Side-chain swaps in a minibinder for a periplasmic heavy metal sensor

The target is a periplasmic heavy metal sensor from a Chloroflexota bacterium, possibly just one domain of it.

Target sequence: MGMFGMFGKKNNGIDPVTGEYGGDMVAMMKMMGSMPHMMRKPMMKGRINQLLALSEEKRQESVRDMIGAFNSPKVNSKTQESLVATRVEIVGELPEDARRTIISSRTQALKAAPELEIADQRVQERILSKVPQQAREAFLRSWEYVRKDANG

The site is a largely helical, methionine-rich stretch running from about Asp24 to Gln50. The binder has 72 residues in three helices.

Starting binder: MAKLIRRISKAIKKFSKILKKFNLDSSPIAKETKEALLELAKKDPEEAEKVLDQFEKVVDETYEEVLEEEEE

The two are predicted to dock like this:
């Protein structure tokens, strides 16, 4: 029996070998979360640059996939905090246009899952004091700008 | 310093195989990671050894989980 069964193939990033959505993505998140900060930051920056190169539609799709993997029970709270703190730092260091793009795409991707939006905000609140001040302040200014724009 | 540089190169080769599995091999992730390790090794070799110990452990564990688990 082929791994695709009678339908052939899935189009939405489900791993046909494992049958688990985000199996490789969960492993990647566990790897990145276990790395020292000096190694995690360049790896995540490379990933964020890939997201910036995508169309808005594909960027939001990729962000939804990552949010799903991030919330897997296999990704523990310590890993979640490390990943979010590093993301806020990197995004805060981006030029403003790029920063707003990432924040806006995440905001839109989370609109379909309000329970995940609340959980994401709670992790973010816990780690903000761990983010260098300059990056944290830049991130929060752009985050507030995007929130006001989306509401208005 | 030569032994440390060889350890870094070997670990980065293994890391690159993991990135290829994840379809991230077209990104500069491995290059930037190698450069960061080499720079740290020049500046603070003792810290570089600590960081490399952790990096090697994580890379080895990830490799076993996603690539070598079924080979033997």
């Amino acid at each position: 029996m082929g791994m695709f069964g009678m339908f052939g193939k899935k189009n939405n990033g489900i791993d046909p070998v494992t049958g688990e959505y985000g199996g490789d993505m969960v492993a990647m998140m566990k790897m990145m979360g276990s790395m020292p900060h000096m190694m995690r930051k360049p790896m995540m920056k490379g990933r964020i640059n890939q997201l910036l190169a995508l169309s808005e539609e594909k960027r939001q799709e990729s962000v939804r996939d990552m949010i799903g993997a991030f919330n897997s029970p296999k990704v523990n709270s310590k890993t979640q905090e490390s990943l979010v703190a590093t993301r806020v730092e990197i995004v805060g260091e981006l030029p403003e246009d790029a920063r707003r793009t990432i924040i806006s795409s995440r905001t839109q991707a989370l609109k379909a899952a309000p329970e995940l939006e609340i959980a994401d905000q709670r992790v973010q609140e816990r780690i903000l004091s761990k983010v260098p001040q300059q990056a944290r302040e830049a991130f929060l200014r752009s985050w507030e700008y995007v929130r006001k724009d989306a509401n208005g | 310093m030569a032994k440390l540089i060889r350890r870094i190169s070997k670990a980065i080769k293994k890391f690159s195989k993991i990135l290829k599995k994840f379809n991230l091999d077209s990104s500069p992730i491995a290059k930037e990671t190698k450069e960061a390790l080499l720079e740290l090794a020049k500046k603070d070799p003792e810290e570089a050894e600590k960081v490399l110990d952790q990096f090697e452990k994580v890379v080895d564990e990830t490799y076993e989980e996603v690539l070598e688990e079924e080979e033997e």

All structures and binding effects here are computed, not measured, and may be mistaken. Each variant carries one swap in the binder and is compared with the parent sequence, the best design up to that point.

Binder Gln54, in helix 3, rests against target Pro36. Is glutamine 54 to glycine predicted to be deleterious to binding?

Result: Yes, deleterious. Gly54 makes no steady contact, and the binder shifts. Glycine offers no side chain to the proline and may also loosen the helix.

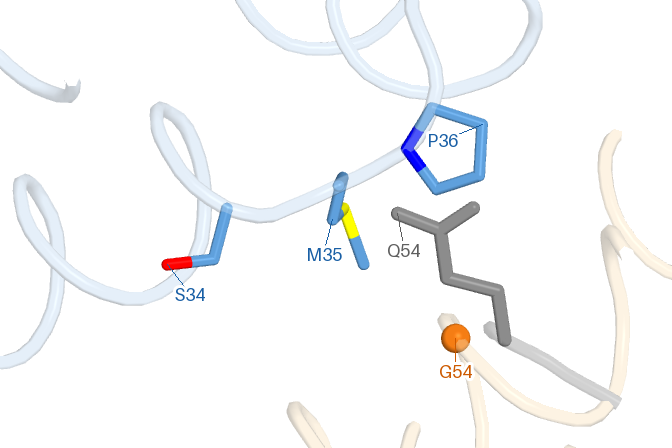
Glutamine 54 to glycine near target Ser34, Met35 and Pro36, with the old side chain gray, the new one orange and target residues blue. In every panel, a dashed line is a polar contact in that particular model; the text follows the consensus of the predictions, so the two can differ.

Binder Leu37, in helix 2, touches target Met39. Is binding lost with leucine 37 to phenylalanine?

Result: Yes, predicted binding declines. Phe37 still touches Met39, so the contacts do not explain the drop.

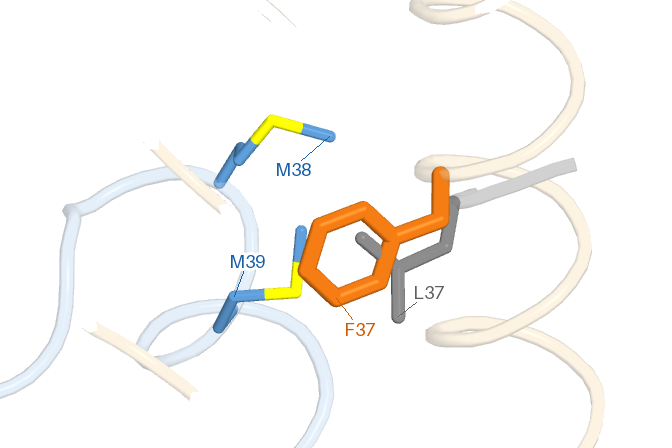
Leucine 37 to phenylalanine near target Met38 and Met39.

Binder Val58, in helix 3, sits against target Met31, Ser34 and Met35. Briefly: valine 58 to phenylalanine and binding?

Result: Impairs it severely, by prediction. The variant cannot be placed reliably on the target. A space that suits valine probably cannot hold an aromatic ring.

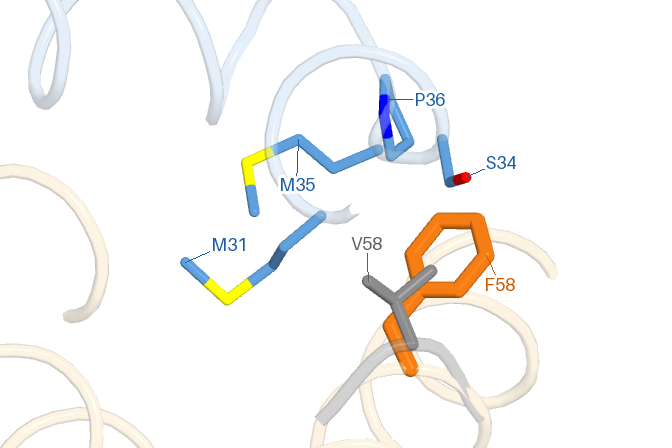
Valine 58 to phenylalanine near target Met31, Ser34, Met35 and Pro36.

Binder Leu40, in helix 2, leans on target Met38. Does leucine 40 to arginine bring about stronger binding than the parent sequence has?

Result: No; predicted binding roughly matches that of the parent, which is kept. Arg40 only grazes Met38, and the binder shifts, bringing its Leu19 to target Met43. Either the leucine contact matters little or the rearrangement compensates.

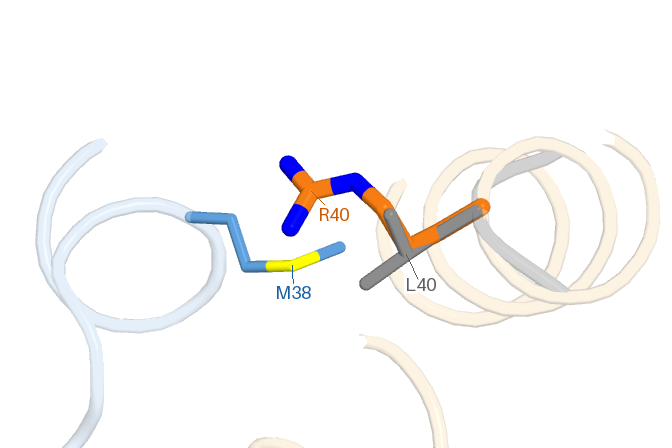
Leucine 40 to arginine near target Met38, with the old binder laid onto the new pose.

Binder Phe22, in helix 1, lies against target Asp24, Ala27 and Met28. Is the phenylalanine 22 to arginine variant a weaker or stronger partner?

Result: Weaker, the prediction suggests. In a shifted pose, Arg22 forms a salt bridge with Asp24 but leaves Ala27 and Met28. The charge pair apparently cannot repay the lost nonpolar packing.

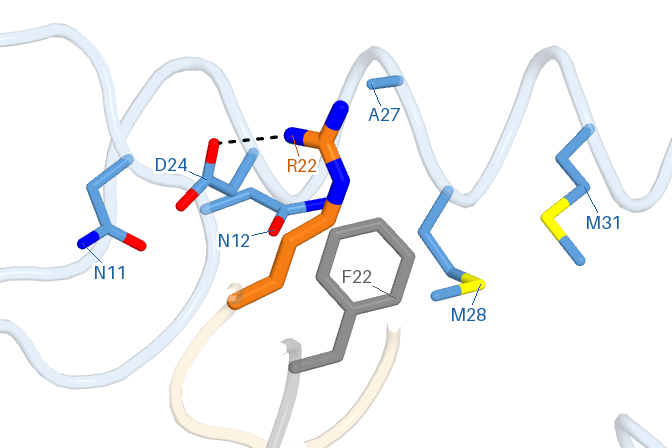
Phenylalanine 22 to arginine near target Asp24, Ala27, Met28 and Met31.

Is phenylalanine 22 to tyrosine, which adds a hydroxyl to that same ring, deleterious to binding?

Result: Yes, it is predicted to be. Tyr22 hydrogen-bonds to the backbone of target Asp24 and keeps Met28, but gives up Ala27. The hydroxyl may pull the ring from its best seat.

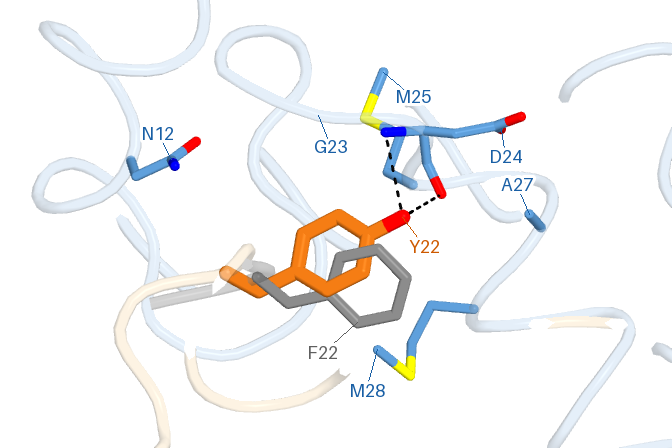
Phenylalanine 22 to tyrosine near target Asp24, Ala27 and Met28, with the old binder laid onto the new pose.

Binder Gln54 meets target Pro36. Is binding lost with glutamine 54 to serine?

Result: No, predicted binding is about preserved, and the parent stays. The binder shifts, but Ser54 still touches Pro36. Set beside glycine, this suggests that even a small side chain suffices here.

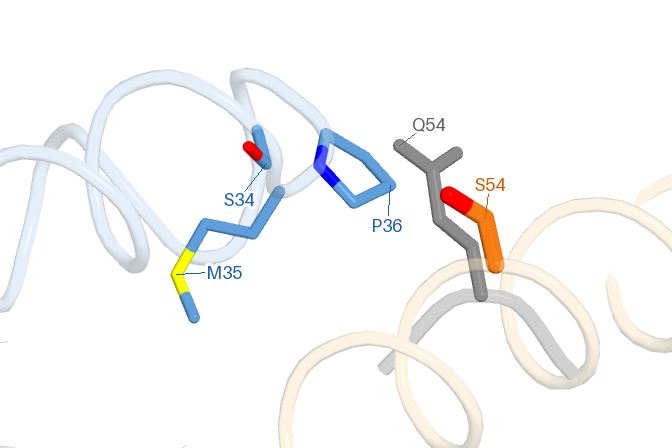
Glutamine 54 to serine near target Ser34, Met35 and Pro36.

Binder Thr62, in helix 3, contacts target Met31. Briefly: threonine 62 to methionine and binding?

Result: Impairs it, as modelled. Met62 keeps Met31 and reaches target Ala27 and Met28, but binder Ile18 loses Met31. The longer side chain may crowd its neighbor out.

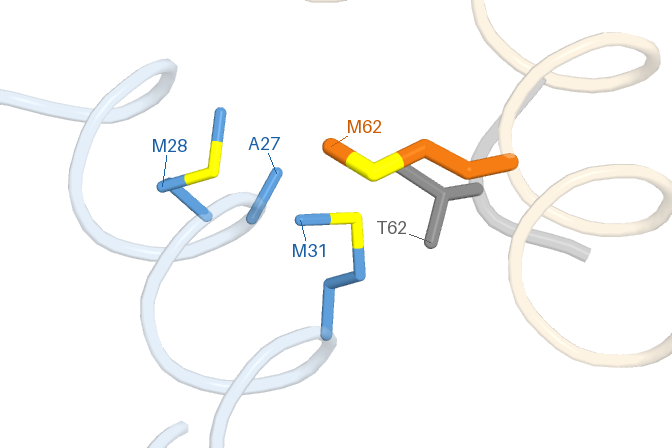
Threonine 62 to methionine near target Ala27, Met28 and Met31.

Binder Phe55, in helix 3, nestles against target Met35 and Met39. Does phenylalanine 55 to tryptophan bring about stronger binding?

Result: Yes, much stronger binding is predicted, and this variant becomes the parent sequence. Trp55 keeps both methionines, and its broader ring probably fits their flexible, polarizable side chains better. The binder also resettles: its Leu19 meets target Met43, its Ile29 meets Pro42, and its Asn23 makes a backbone hydrogen bond with Gln50.

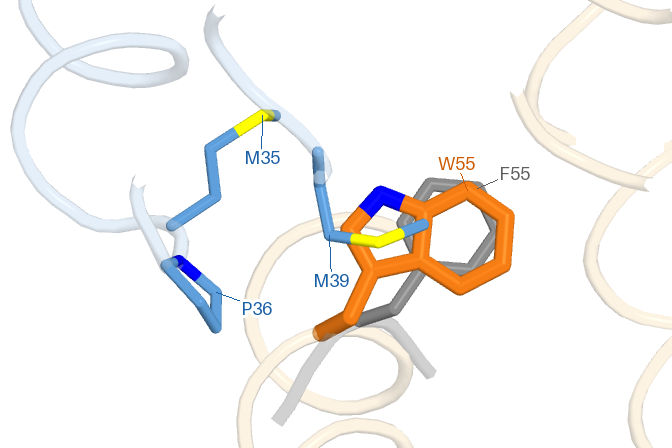
Phenylalanine 55 to tryptophan near target Met35, Pro36 and Met39.

In this parent, binder Glu32 of helix 2 touches target Pro42 and forms a salt bridge with Lys45. Is the glutamate 32 to isoleucine variant a weaker or stronger partner?

Result: Far weaker, it appears from the prediction. Ile32 keeps Pro42 but cannot pair with the lysine. The binder moves, its Asn23, Ile29 and Thr33 each losing a contact, so the salt bridge probably helps position helix 2.

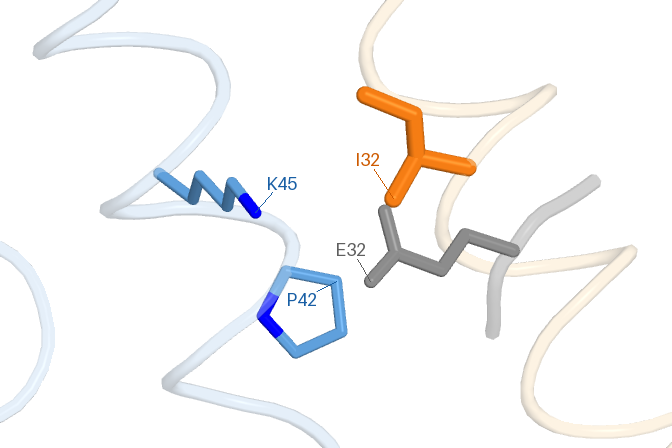
Glutamate 32 to isoleucine near target Pro42 and Lys45.

Binder Leu24, in the loop after helix 1, lies along target Arg47. Is leucine 24 to lysine deleterious to binding?

Result: Yes, highly deleterious in the prediction, which finds no dependable bound arrangement. Lysine likely gives up nonpolar packing while setting a positive charge beside the arginine.

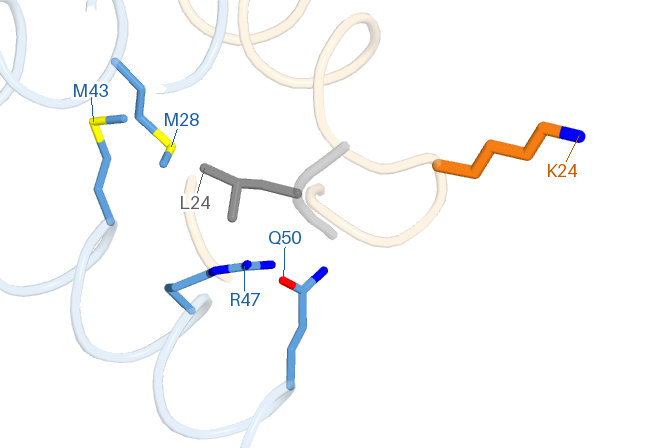
Leucine 24 to lysine near target Met43, Arg47 and Gln50, with the variant laid onto the earlier design's pose.

Binder Glu69, near the end of helix 3, has no steady target contact in this parent. Is binding lost with glutamate 69 to aspartate?

Result: No, it is predicted to be about the same, and Glu69 stays. Asp69 makes no lasting contact either, so shortening the side chain probably changes little.

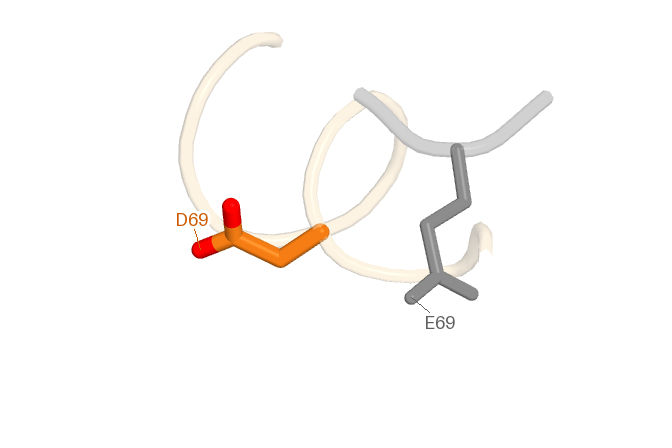
Glutamate 69 to aspartate, with the old binder laid onto the new pose and no target residue close enough to draw.

With Trp55 in place, binder Phe22 still touches target Asp24, Ala27 and Met28. Briefly: phenylalanine 22 to tyrosine and binding in this parent?

Result: Impairs it greatly, by prediction. Tyr22 now lies against Met28 and Met31, the pose changes, and binder Lys21 loses a salt bridge with target Asp24. Again the hydroxyl seems to unseat the ring.

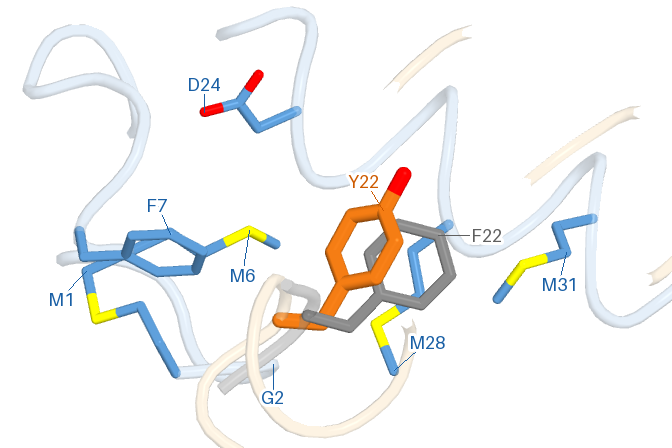
Phenylalanine 22 to tyrosine near target Asp24, Met28 and Met31.

Does phenylalanine 22 to tryptophan, a larger ring against the same target patch, bring about stronger binding?

Result: No, predicted binding weakens sharply. Trp22 keeps the old contacts and adds target Met31 and Met43, while binder Ile29 loses Pro42. The extra bulk may disturb the fit nearby; touching more residues need not mean fitting better.

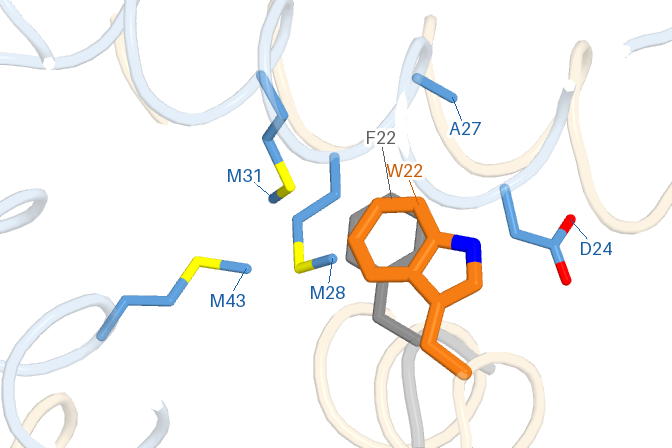
Phenylalanine 22 to tryptophan near target Asp24, Ala27, Met28, Met31 and Met43.

Binder Ile29, in helix 2, covers target Pro42, Met43 and Gly46. Is the isoleucine 29 to valine variant a weaker or stronger partner?

Result: Weaker, as computed. Val29 no longer reaches Gly46, and binder Val58 loses target Met35. Isoleucine's extra carbon probably fills the hollow that glycine leaves on the target helix.

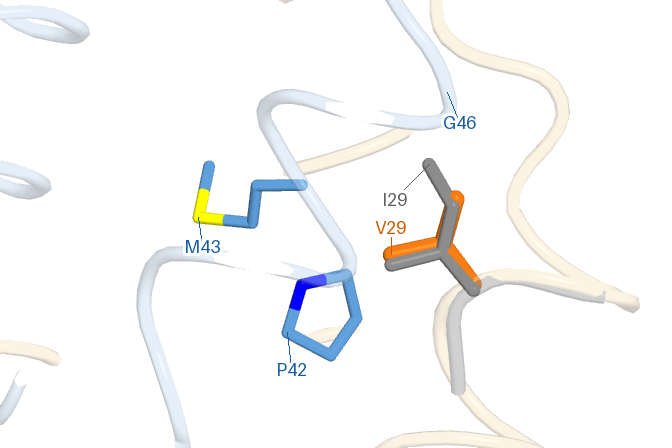
Isoleucine 29 to valine near target Pro42, Met43 and Gly46.

Binder Leu37 still contacts target Met39. Is leucine 37 to phenylalanine deleterious alongside Trp55?

Result: Yes, strongly so in the prediction. Phe37 keeps Met39, but binder Phe15 cedes target Met31 to Phe22, and the Lys21 salt bridge with target Asp24 disappears. The ring may fit poorly in both parents, here with effects reaching helix 1.

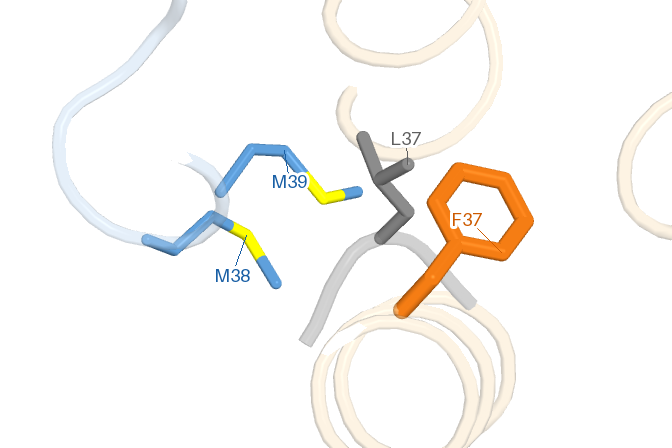
Leucine 37 to phenylalanine near target Met38 and Met39.

Binder Phe15, in helix 1, touches target Met31 and Met43. Is binding lost with phenylalanine 15 to tyrosine?

Result: No, predicted binding improves, and the parent sequence now carries Tyr15 and Trp55. Tyr15 keeps both methionines and adds Met35. Binder Ala36 and Leu37 gain target Met38 as Val51 leaves it, and Trp55 gains Pro36. No hydrogen bond from the hydroxyl is seen, so its longer reach may be what helps.

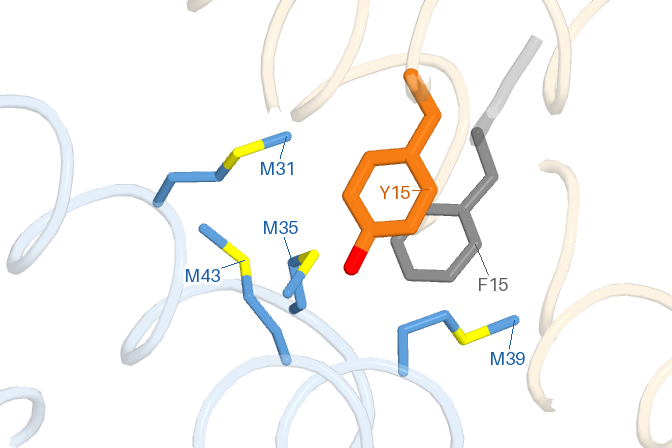
Phenylalanine 15 to tyrosine near target Met31, Met35, Met39 and Met43.

Binder Phe22 now sits against target Ala27, Met28 and Met43. Briefly: phenylalanine 22 to tyrosine and binding in this setting?

Result: Impairs it, the prediction says. Tyr22 keeps Met28 but turns toward target Gly22, Gly23 and Asp24, hydrogen-bonding to the aspartate's backbone. Binder Tyr15 loses target Met31 and Met35, and Leu24 loses Arg47. The polar bond seems to come at the expense of packing.

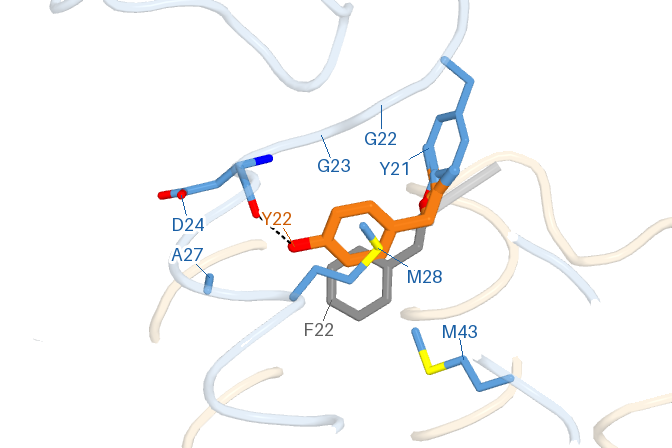
Phenylalanine 22 to tyrosine near target Gly22, Gly23, Asp24, Ala27, Met28 and Met43.

Binder Tyr15 spans target Met31, Met35 and Met43. Does tyrosine 15 to leucine bring about stronger binding?

Result: No, predicted binding weakens greatly. Leu15 retains only Met43, and as the binder shifts, its Ile18, Leu19 and Phe22 also lose methionine contacts. Leucine is probably too short to span this cluster.

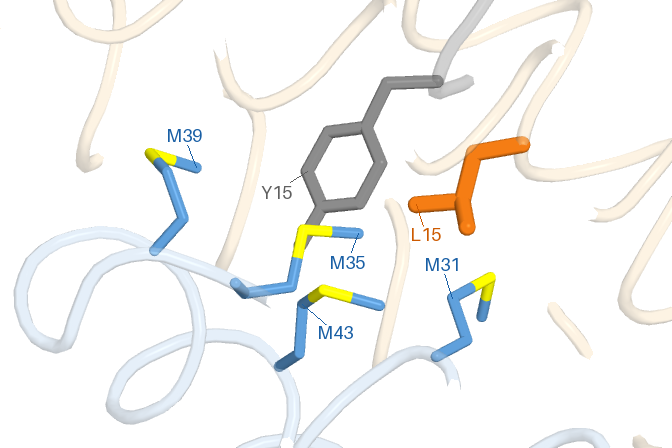
Tyrosine 15 to leucine near target Met31, Met35, Met39 and Met43.

The best design overall carries phenylalanine 55 to tryptophan and phenylalanine 15 to tyrosine. It is predicted to bind far better than the starting binder, and its interface is modelled with confidence.

Final binder: MAKLIRRISKAIKKYSKILKKFNLDSSPIAKETKEALLELAKKDPEEAEKVLDQWEKVVDETYEEVLEEEEE

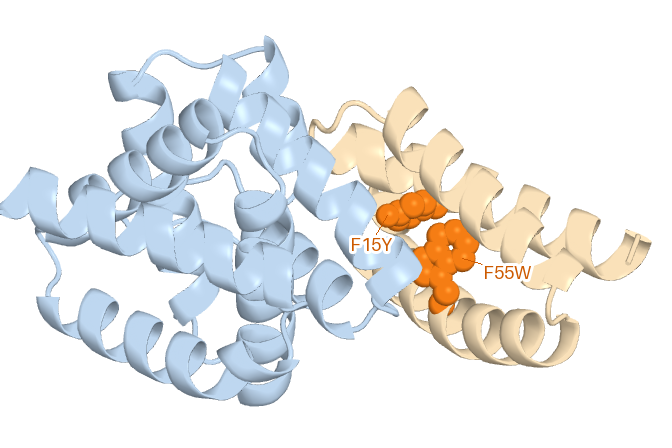
The final complex, with the target pale blue, the binder pale orange and the changed side chains, Tyr15 and Trp55, as orange spheres.

For this target, the predictions favor well-fitted, mostly nonpolar side chains over its methionines. Large aromatics suit two binder positions: Trp55 against target Met35, Pro36 and Met39, and Tyr15 against Met31, Met35 and Met43. Position 22 does best with plain phenylalanine, against target Ala27, Met28 and Met43. Around these, the predictions favor binder Leu24 by target Arg47, Ile29 over Gly46, Leu37 by Met39, compact Val58 and Thr62 by Met31, and acidic Glu32 paired with Lys45. Binder positions 40, 54 and 69 tolerate some change.

The predictions argue against extra bulk at binder positions 22, 37, 58 and 62, shorter side chains at 15 and 29, and glycine at 54. They also disfavor a hydroxyl at 22, a positive charge at 22 or 24, and loss of the negative charge at 32.